A phenylalanine flanked by small hydrophobic residues marks a mostly helical site on our target, ATP synthase subunit delta from Streptococcus. Every complex described here is a computer model, and every binding outcome is predicted from those models rather than measured.

Target sequence: MDKKTQAVTEIYAKSLVEVALERDSVPIIYDEVRAILSVLDDQQVQDFLASKAIDLSAKSEVVRLFQESCSNYMKQFLEIILQNERQQLLYLIMKEVLKELSLKTHIFDIEVTTAVALSDDQKERLTALVEKKFALTKRNLIEKIDDEIIGGFIIKANNKVIDTSIRSQLQELKMNLK

Starting minibinder, 69 residues: SLEDMSKEERIRFKVDMMLVFFYARKNGNEEDLEEKLEEIRERYRVLSDEEMEEYRKKYAKKFGIDLDQ

Modelled complex:
Amino acid sequence: MDKKTQAVTEIYAKSLVEVALERDSVPIIYDEVRAILSVLDDQQVQDFLASKAIDLSAKSEVVRLFQESCSNYMKQFLEIILQNERQQLLYLIMKEVLKELSLKTHIFDIEVTTAVALSDDQKERLTALVEKKFALTKRNLIEKIDDEIIGGFIIKANNKVIDTSIRSQLQELKMNLK
Amino acid sequence: SLEDMSKEERIRFKVDMMLVFFYARKNGNEEDLEEKLEEIRERYRVLSDEEMEEYRKKYAKKFGIDLDQ
């Protein structure tokens, strides 16, 4: 991303983050940003918004569909995006908002990968451990089942990883036998 | 029904429909339109046939596409 695009992206993202913090609306704004990103993560949608061959009015139609499902603050923010003709940057802006909200609030998704599903009690204890160890608050616990880790668990939150998997231990053993 | 869909699913459905009709109009390939609409119907089975038909007509009118016949 060039410096000019990054600067514009950061200006818009910061304004929404500041509104969310000042108006005590972080949970609502966070959820709406995630919902919009879930749609924008589709490459076809990204290509549509980024294409110079597609007129601005068509791109605006997509943004207005997002507005219909959002809170008043997000509706107003998206209207500013439309008025300033920044539809092509929406994906980048939403990604930056999500990143900044997580960093400023210390609220993060916790991803746990295990070979076998965790009980509810195990999930609660894992969450408490991760929140304490990483000094964060859980947003969602995202459980993934992956038989290939054999045993143990892999935890990811705030770009930090705890990997106690048997797969990783065997890899470490293999490396040490050199 | 549409009411049984999450907010995220409703948005995704509407975006999928809009893009399919937009490209059908832009490329002039209405034969692909019906194939793409069947893919959407398969993805969003919670929608009734009546609901799907309602949206099919809505977007066809919006993009000036003459449906069938």

That phenylalanine is target F48, and the binder lays its first helix across the site. Each mutant is made from the current lead, the best design so far, and compared with it.

Problem: Does F22L make this binder stickier to the target?

Solution: No, it is predicted to be far less sticky. Binder F22, in helix 1, rests against target F48, I54 and A58. With leucine, no reliable bound arrangement emerges, suggesting that this patch needs a broad aromatic ring. F22 stays.

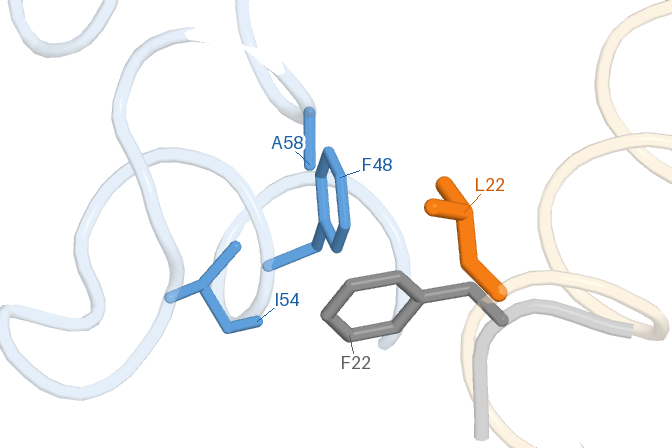
F22L beside target F48, I54 and A58, with the old side chain gray, the new one orange and target residues blue. Dashes in these pictures mark polar contacts in a single prediction; a bond that most other predictions lack is treated as absent in the text.

Problem: Does the L19F mutant lose affinity for the target?

Solution: No, it gains predicted affinity and becomes the current lead. At this helix 1 position, both side chains touch target Q44, V45 and F48. The larger ring probably fills the same space more completely.

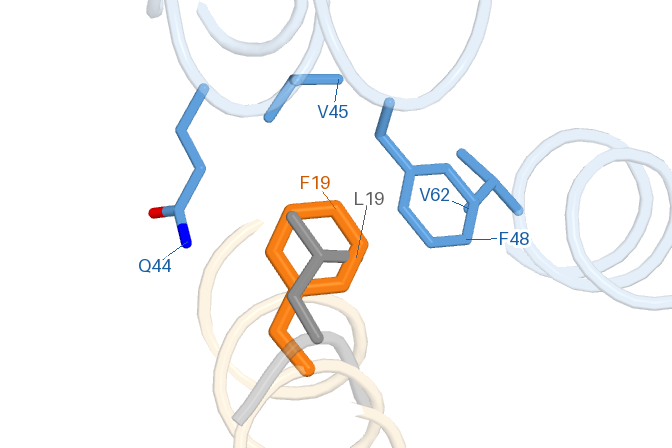
L19F with target Q44, V45, F48 and V62.

Problem: Suppose M18K and K62H are present. Does the design become a poorer binder?

Solution: Yes, a far poorer one in the model, so both are dropped. Binder M18, in helix 1, lies among target F48, E61, V62 and L65. The mutant docks differently, with K18 against target V39 and D42, while H62 in helix 3 loses the salt bridge to target E61. Burying a charge is a plausible cost, but neither mutation is isolated.

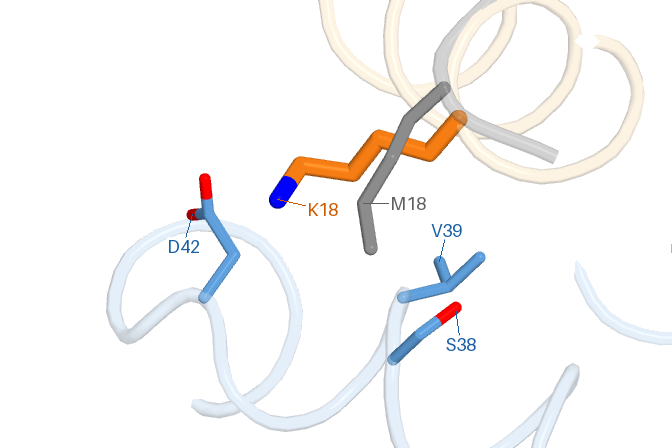
M18K with target S38, V39 and D42, the old binder overlaid on the new pose.

Problem: Does R12M make this binder stickier?

Solution: No, it is expected to be much less sticky. Binder R12, in helix 1, hydrogen-bonds to the backbone of target S38 and touches V39. Methionine cannot donate that bond, which may be why this mutant has no dependable placement. The current lead is unchanged.

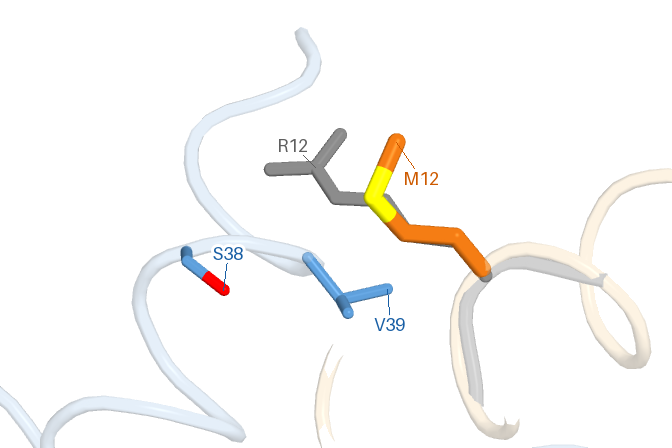
R12M with target S38 and V39, the mutant overlaid on the earlier pose.

Problem: Does the I11M mutant lose affinity?

Solution: No, computed affinity rises, and I11M joins L19F in the current lead. This helix 1 residue keeps target F66 and S69 as neighbors and trades V39 for A35 and I36, so the longer, flexible chain seems to reach further between the target's helices. Binder K58 also gains a salt bridge to target E68.

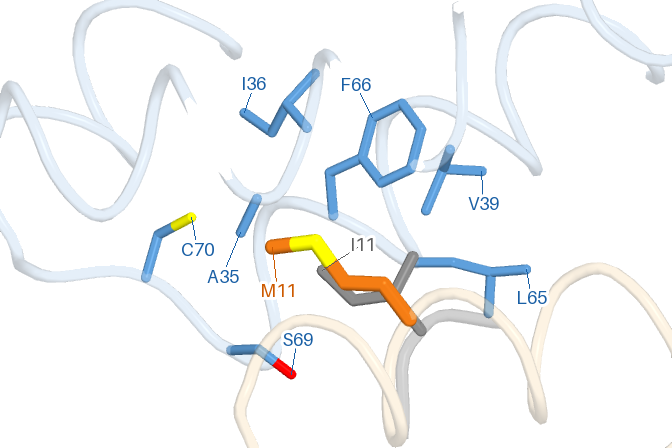
I11M with target A35, I36, V39, L65, F66, S69 and C70.

Problem: Suppose F22Y is present. Does binding suffer?

Solution: No, it is predicted to be about as good as before, and F22 stays. Tyrosine meets the same target residues, F48, I54 and A58, supporting the idea that the ring is what matters.

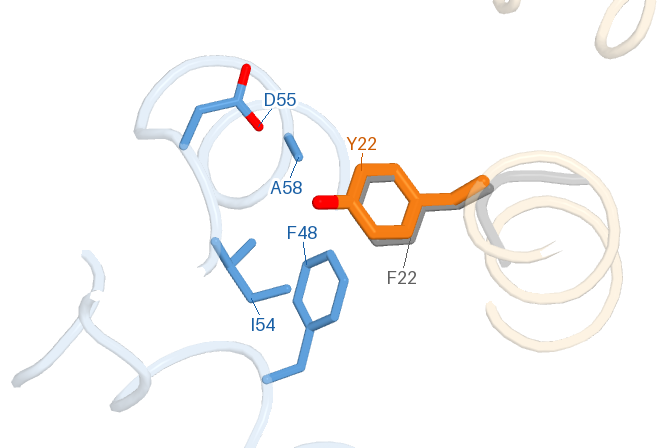
F22Y with target F48, I54, D55 and A58.

Problem: Do Y23G and Y59L make this binder stickier?

Solution: No, the model makes it less sticky, and neither is kept. Binder Y23 in helix 1 leans on target F48, and binder Y59 in helix 3 on target L65. Both contacts vanish, as do those of binder M18 with target A58 and binder K58 with target E68. Either missing ring could be responsible, and glycine may also loosen the helix.

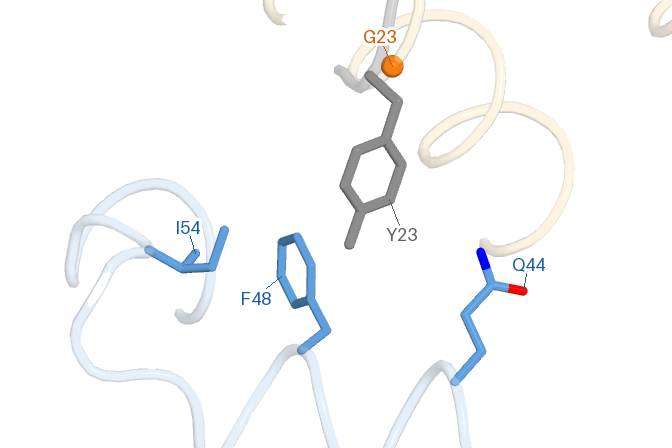
Y23G with target Q44, F48 and I54.

Problem: Does the M18I mutant lose affinity?

Solution: Yes, much of its predicted affinity is lost, so M18 stays. Isoleucine still touches target E61, V62 and L65 but misses F48 and A58, and binder K7 parts from target E32. Being hydrophobic is apparently not enough without methionine's reach.

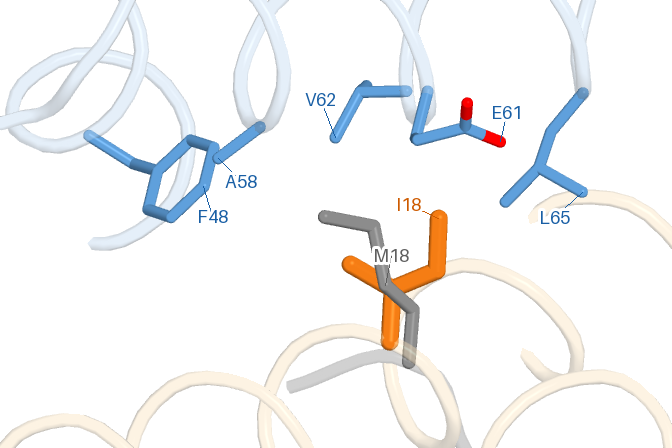
M18I with target F48, A58, E61, V62 and L65.

Problem: Suppose E8D and F19Y are present. Is this a poorer binder?

Solution: Yes, a far poorer one by prediction, and both are discarded. In the current lead, E8 of helix 1 hydrogen-bonds to target S38, and binder F19 nestles against target Q44, V45 and F48. The mutant cannot be placed with confidence. The shorter acid, the added hydroxyl or both could be the cause.

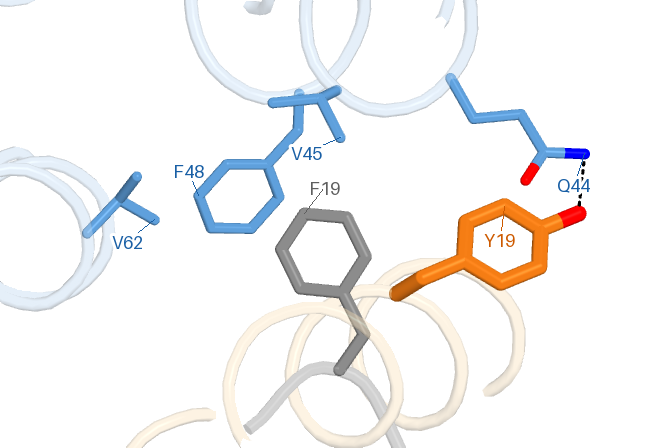
F19Y with target Q44, V45, F48 and V62.

Problem: Do F19L and K62E make this binder stickier?

Solution: No, it is computed to be about equally sticky, and the current lead stands. Binder L19 keeps target V45 and F48 but loses Q44, while binder E62 puts a negative charge beside target E61, replacing a salt bridge. Binder M18 loses target V62, binder K58 loses target E68, and binder K7 gains packing against target S69. Given the earlier benefit of L19F, these contacts do not explain the tie.

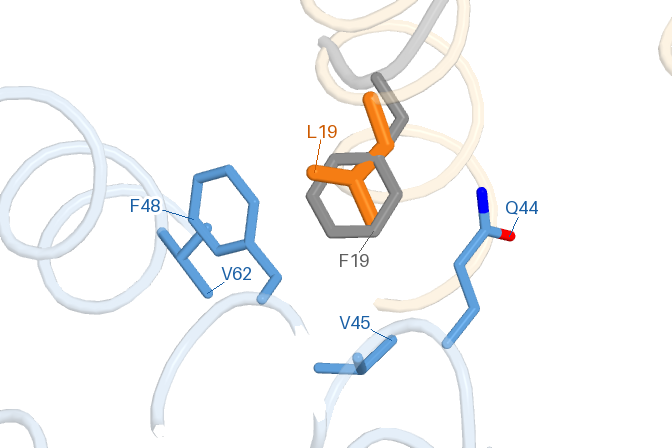
F19L with target Q44, V45, F48 and V62.

Problem: Does the mutant with F19Y alone lose affinity?

Solution: Yes, predicted affinity falls sharply, so F19 stays. Tyrosine retains target V45 and F48 but loses Q44, and binder M18 comes away from target A58, E61 and V62. The hydroxyl probably fits badly in this mostly nonpolar space, disturbing nearby packing. F19Y could thus account for the earlier loss without E8D.

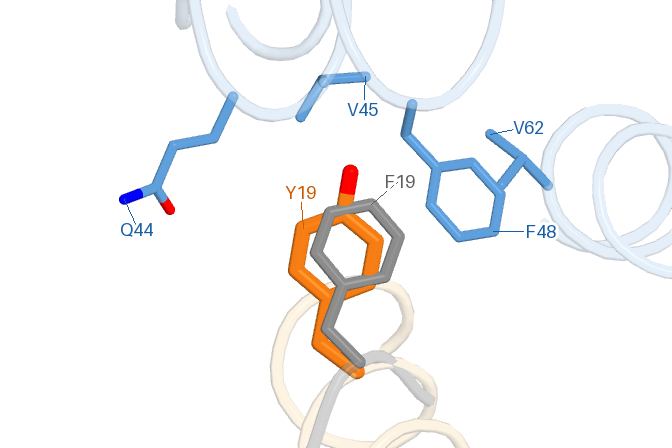
F19Y with target Q44, V45, F48 and V62.

Problem: Suppose M11I and F19M are present. Does binding become poorer?

Solution: Yes, it is expected to be far poorer, and neither is adopted. Binder M11 normally meets target A35, I36, F66 and S69, and binder F19 meets target Q44, V45 and F48, but the mutant finds no convincing pose. Shortening one side chain while removing the other's ring may weaken both patches, in unknown proportions.

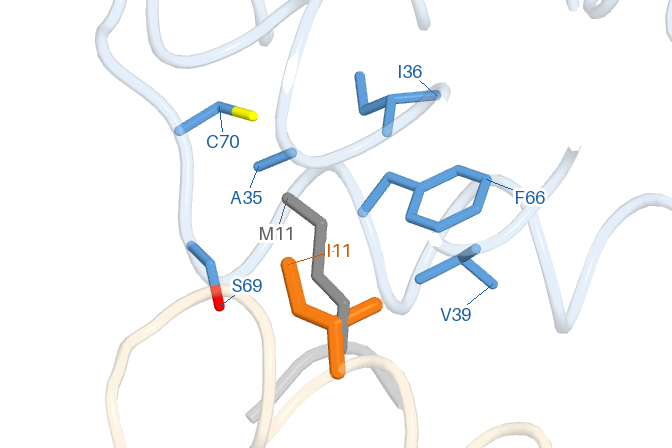
M11I with target A35, I36, V39, F66, S69 and C70.

Problem: Does M11Y make this binder stickier?

Solution: No, it is far less sticky in the model, so M11 stays. Tyrosine keeps target A35, I36, F66 and S69 and even adds hydrogen bonds to the backbone of the last two. The contacts do not explain the loss, though a rigid ring may be too bulky here.

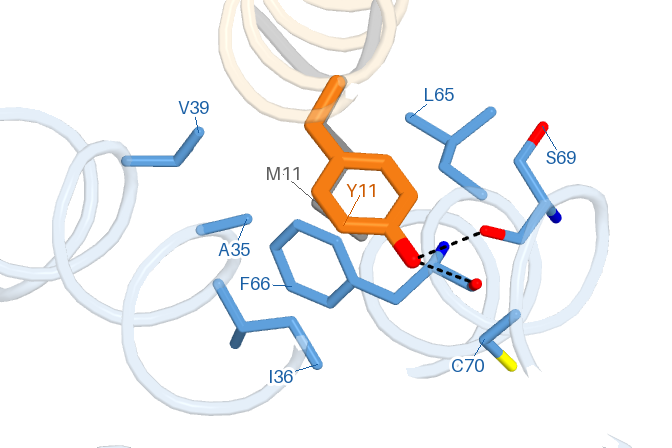
M11Y with target A35, I36, V39, L65, F66, S69 and C70.

Problem: Does the mutant with K7L and R12M lose affinity?

Solution: No, it gains predicted affinity, and both mutations enter the current lead. Binder L7, in helix 1, stays against target E32 and A35 and swaps a hydrogen bond to the backbone of target S69 for packing. Binder R12 by now only grazes target S38 and V39, whereas M12 settles against target V39 and D42. Binder K14 gains a hydrogen bond to target S69, though binder V15, M18 and K62 lose some packing.

R12M alone fares badly in an earlier design. Perhaps arginine becomes expendable once its hydrogen bond is gone, or perhaps L7 compensates. Neither mutation can take sole credit.

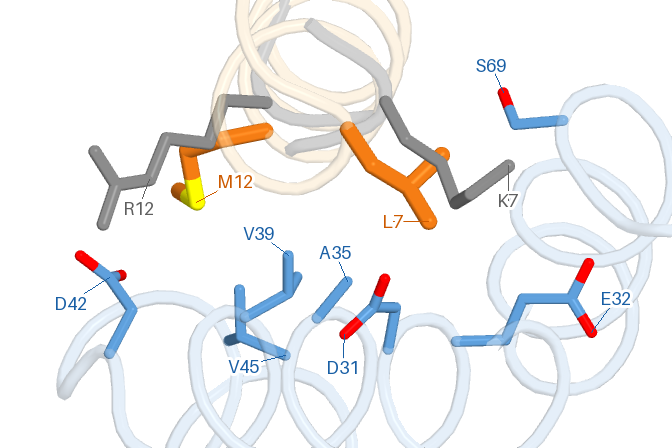
K7L and R12M with target D31, E32, A35, V39, D42, V45 and S69.

Problem: Suppose L7Y and D16E are present. Does the design become a poorer binder?

Solution: Yes, the prediction is a poorer one, and both are left out. The binder docks differently, its position 7 moving from target E32, A35 and S69 to F48 and I54. In helix 1, binder D16 has no lasting contact, while E16 touches target L65. The new ring may favor another patch, but the effects cannot be separated.

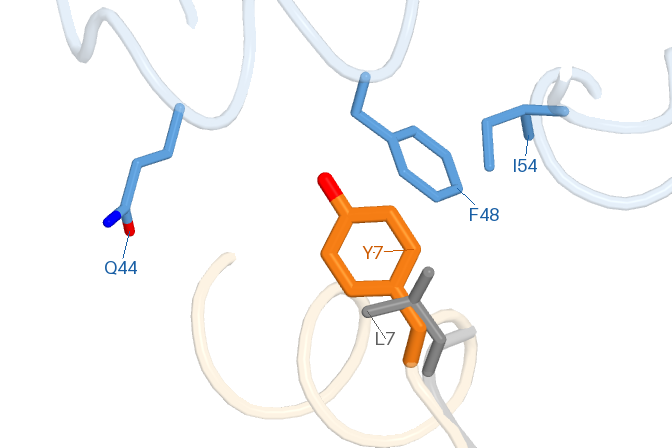
L7Y with target Q44, F48 and I54, the old binder overlaid on the new pose.

The best design of the series carries K7L, I11M, R12M and L19F. Its interface is modelled with confidence, and its predicted binding is far better than the starting design's.

Final sequence: SLEDMSLEERMMFKVDMMFVFFYARKNGNEEDLEEKLEEIRERYRVLSDEEMEEYRKKYAKKFGIDLDQ

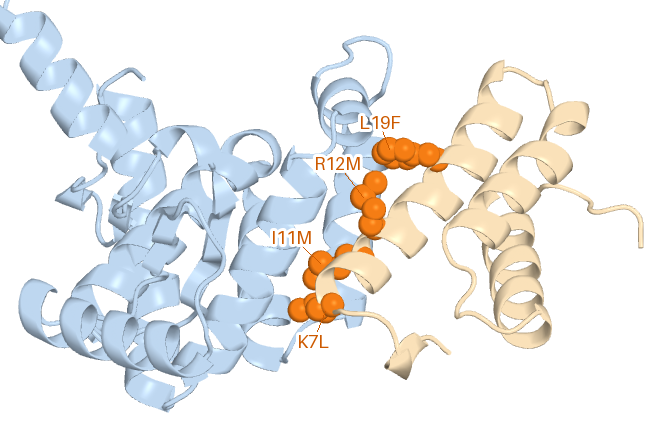
The final complex, with the target pale blue, the binder pale orange and side chains that differ from the start as orange spheres.

For this target, the predictions favor a hydrophobic face on binder helix 1 with closely matched shapes. Flexible methionines suit position 11, against target A35, I36 and F66, and position 18, between target F48 and L65. Around target F48, they favor phenylalanine at binder position 19 and phenylalanine or tyrosine at 22. Binder L7 and M12 are favored as a pair, as is keeping Y23 and Y59. Binder lysines 14, 58 and 62 complement target E68 and E61, although those salt bridges are not shown to be essential.

The predictions argue against tyrosine at binder positions 11 and 19, isoleucine at 18 and leucine at 22. Lysine at 18 and tyrosine at 7 are also suspect, with less certainty, because each appears only alongside another mutation.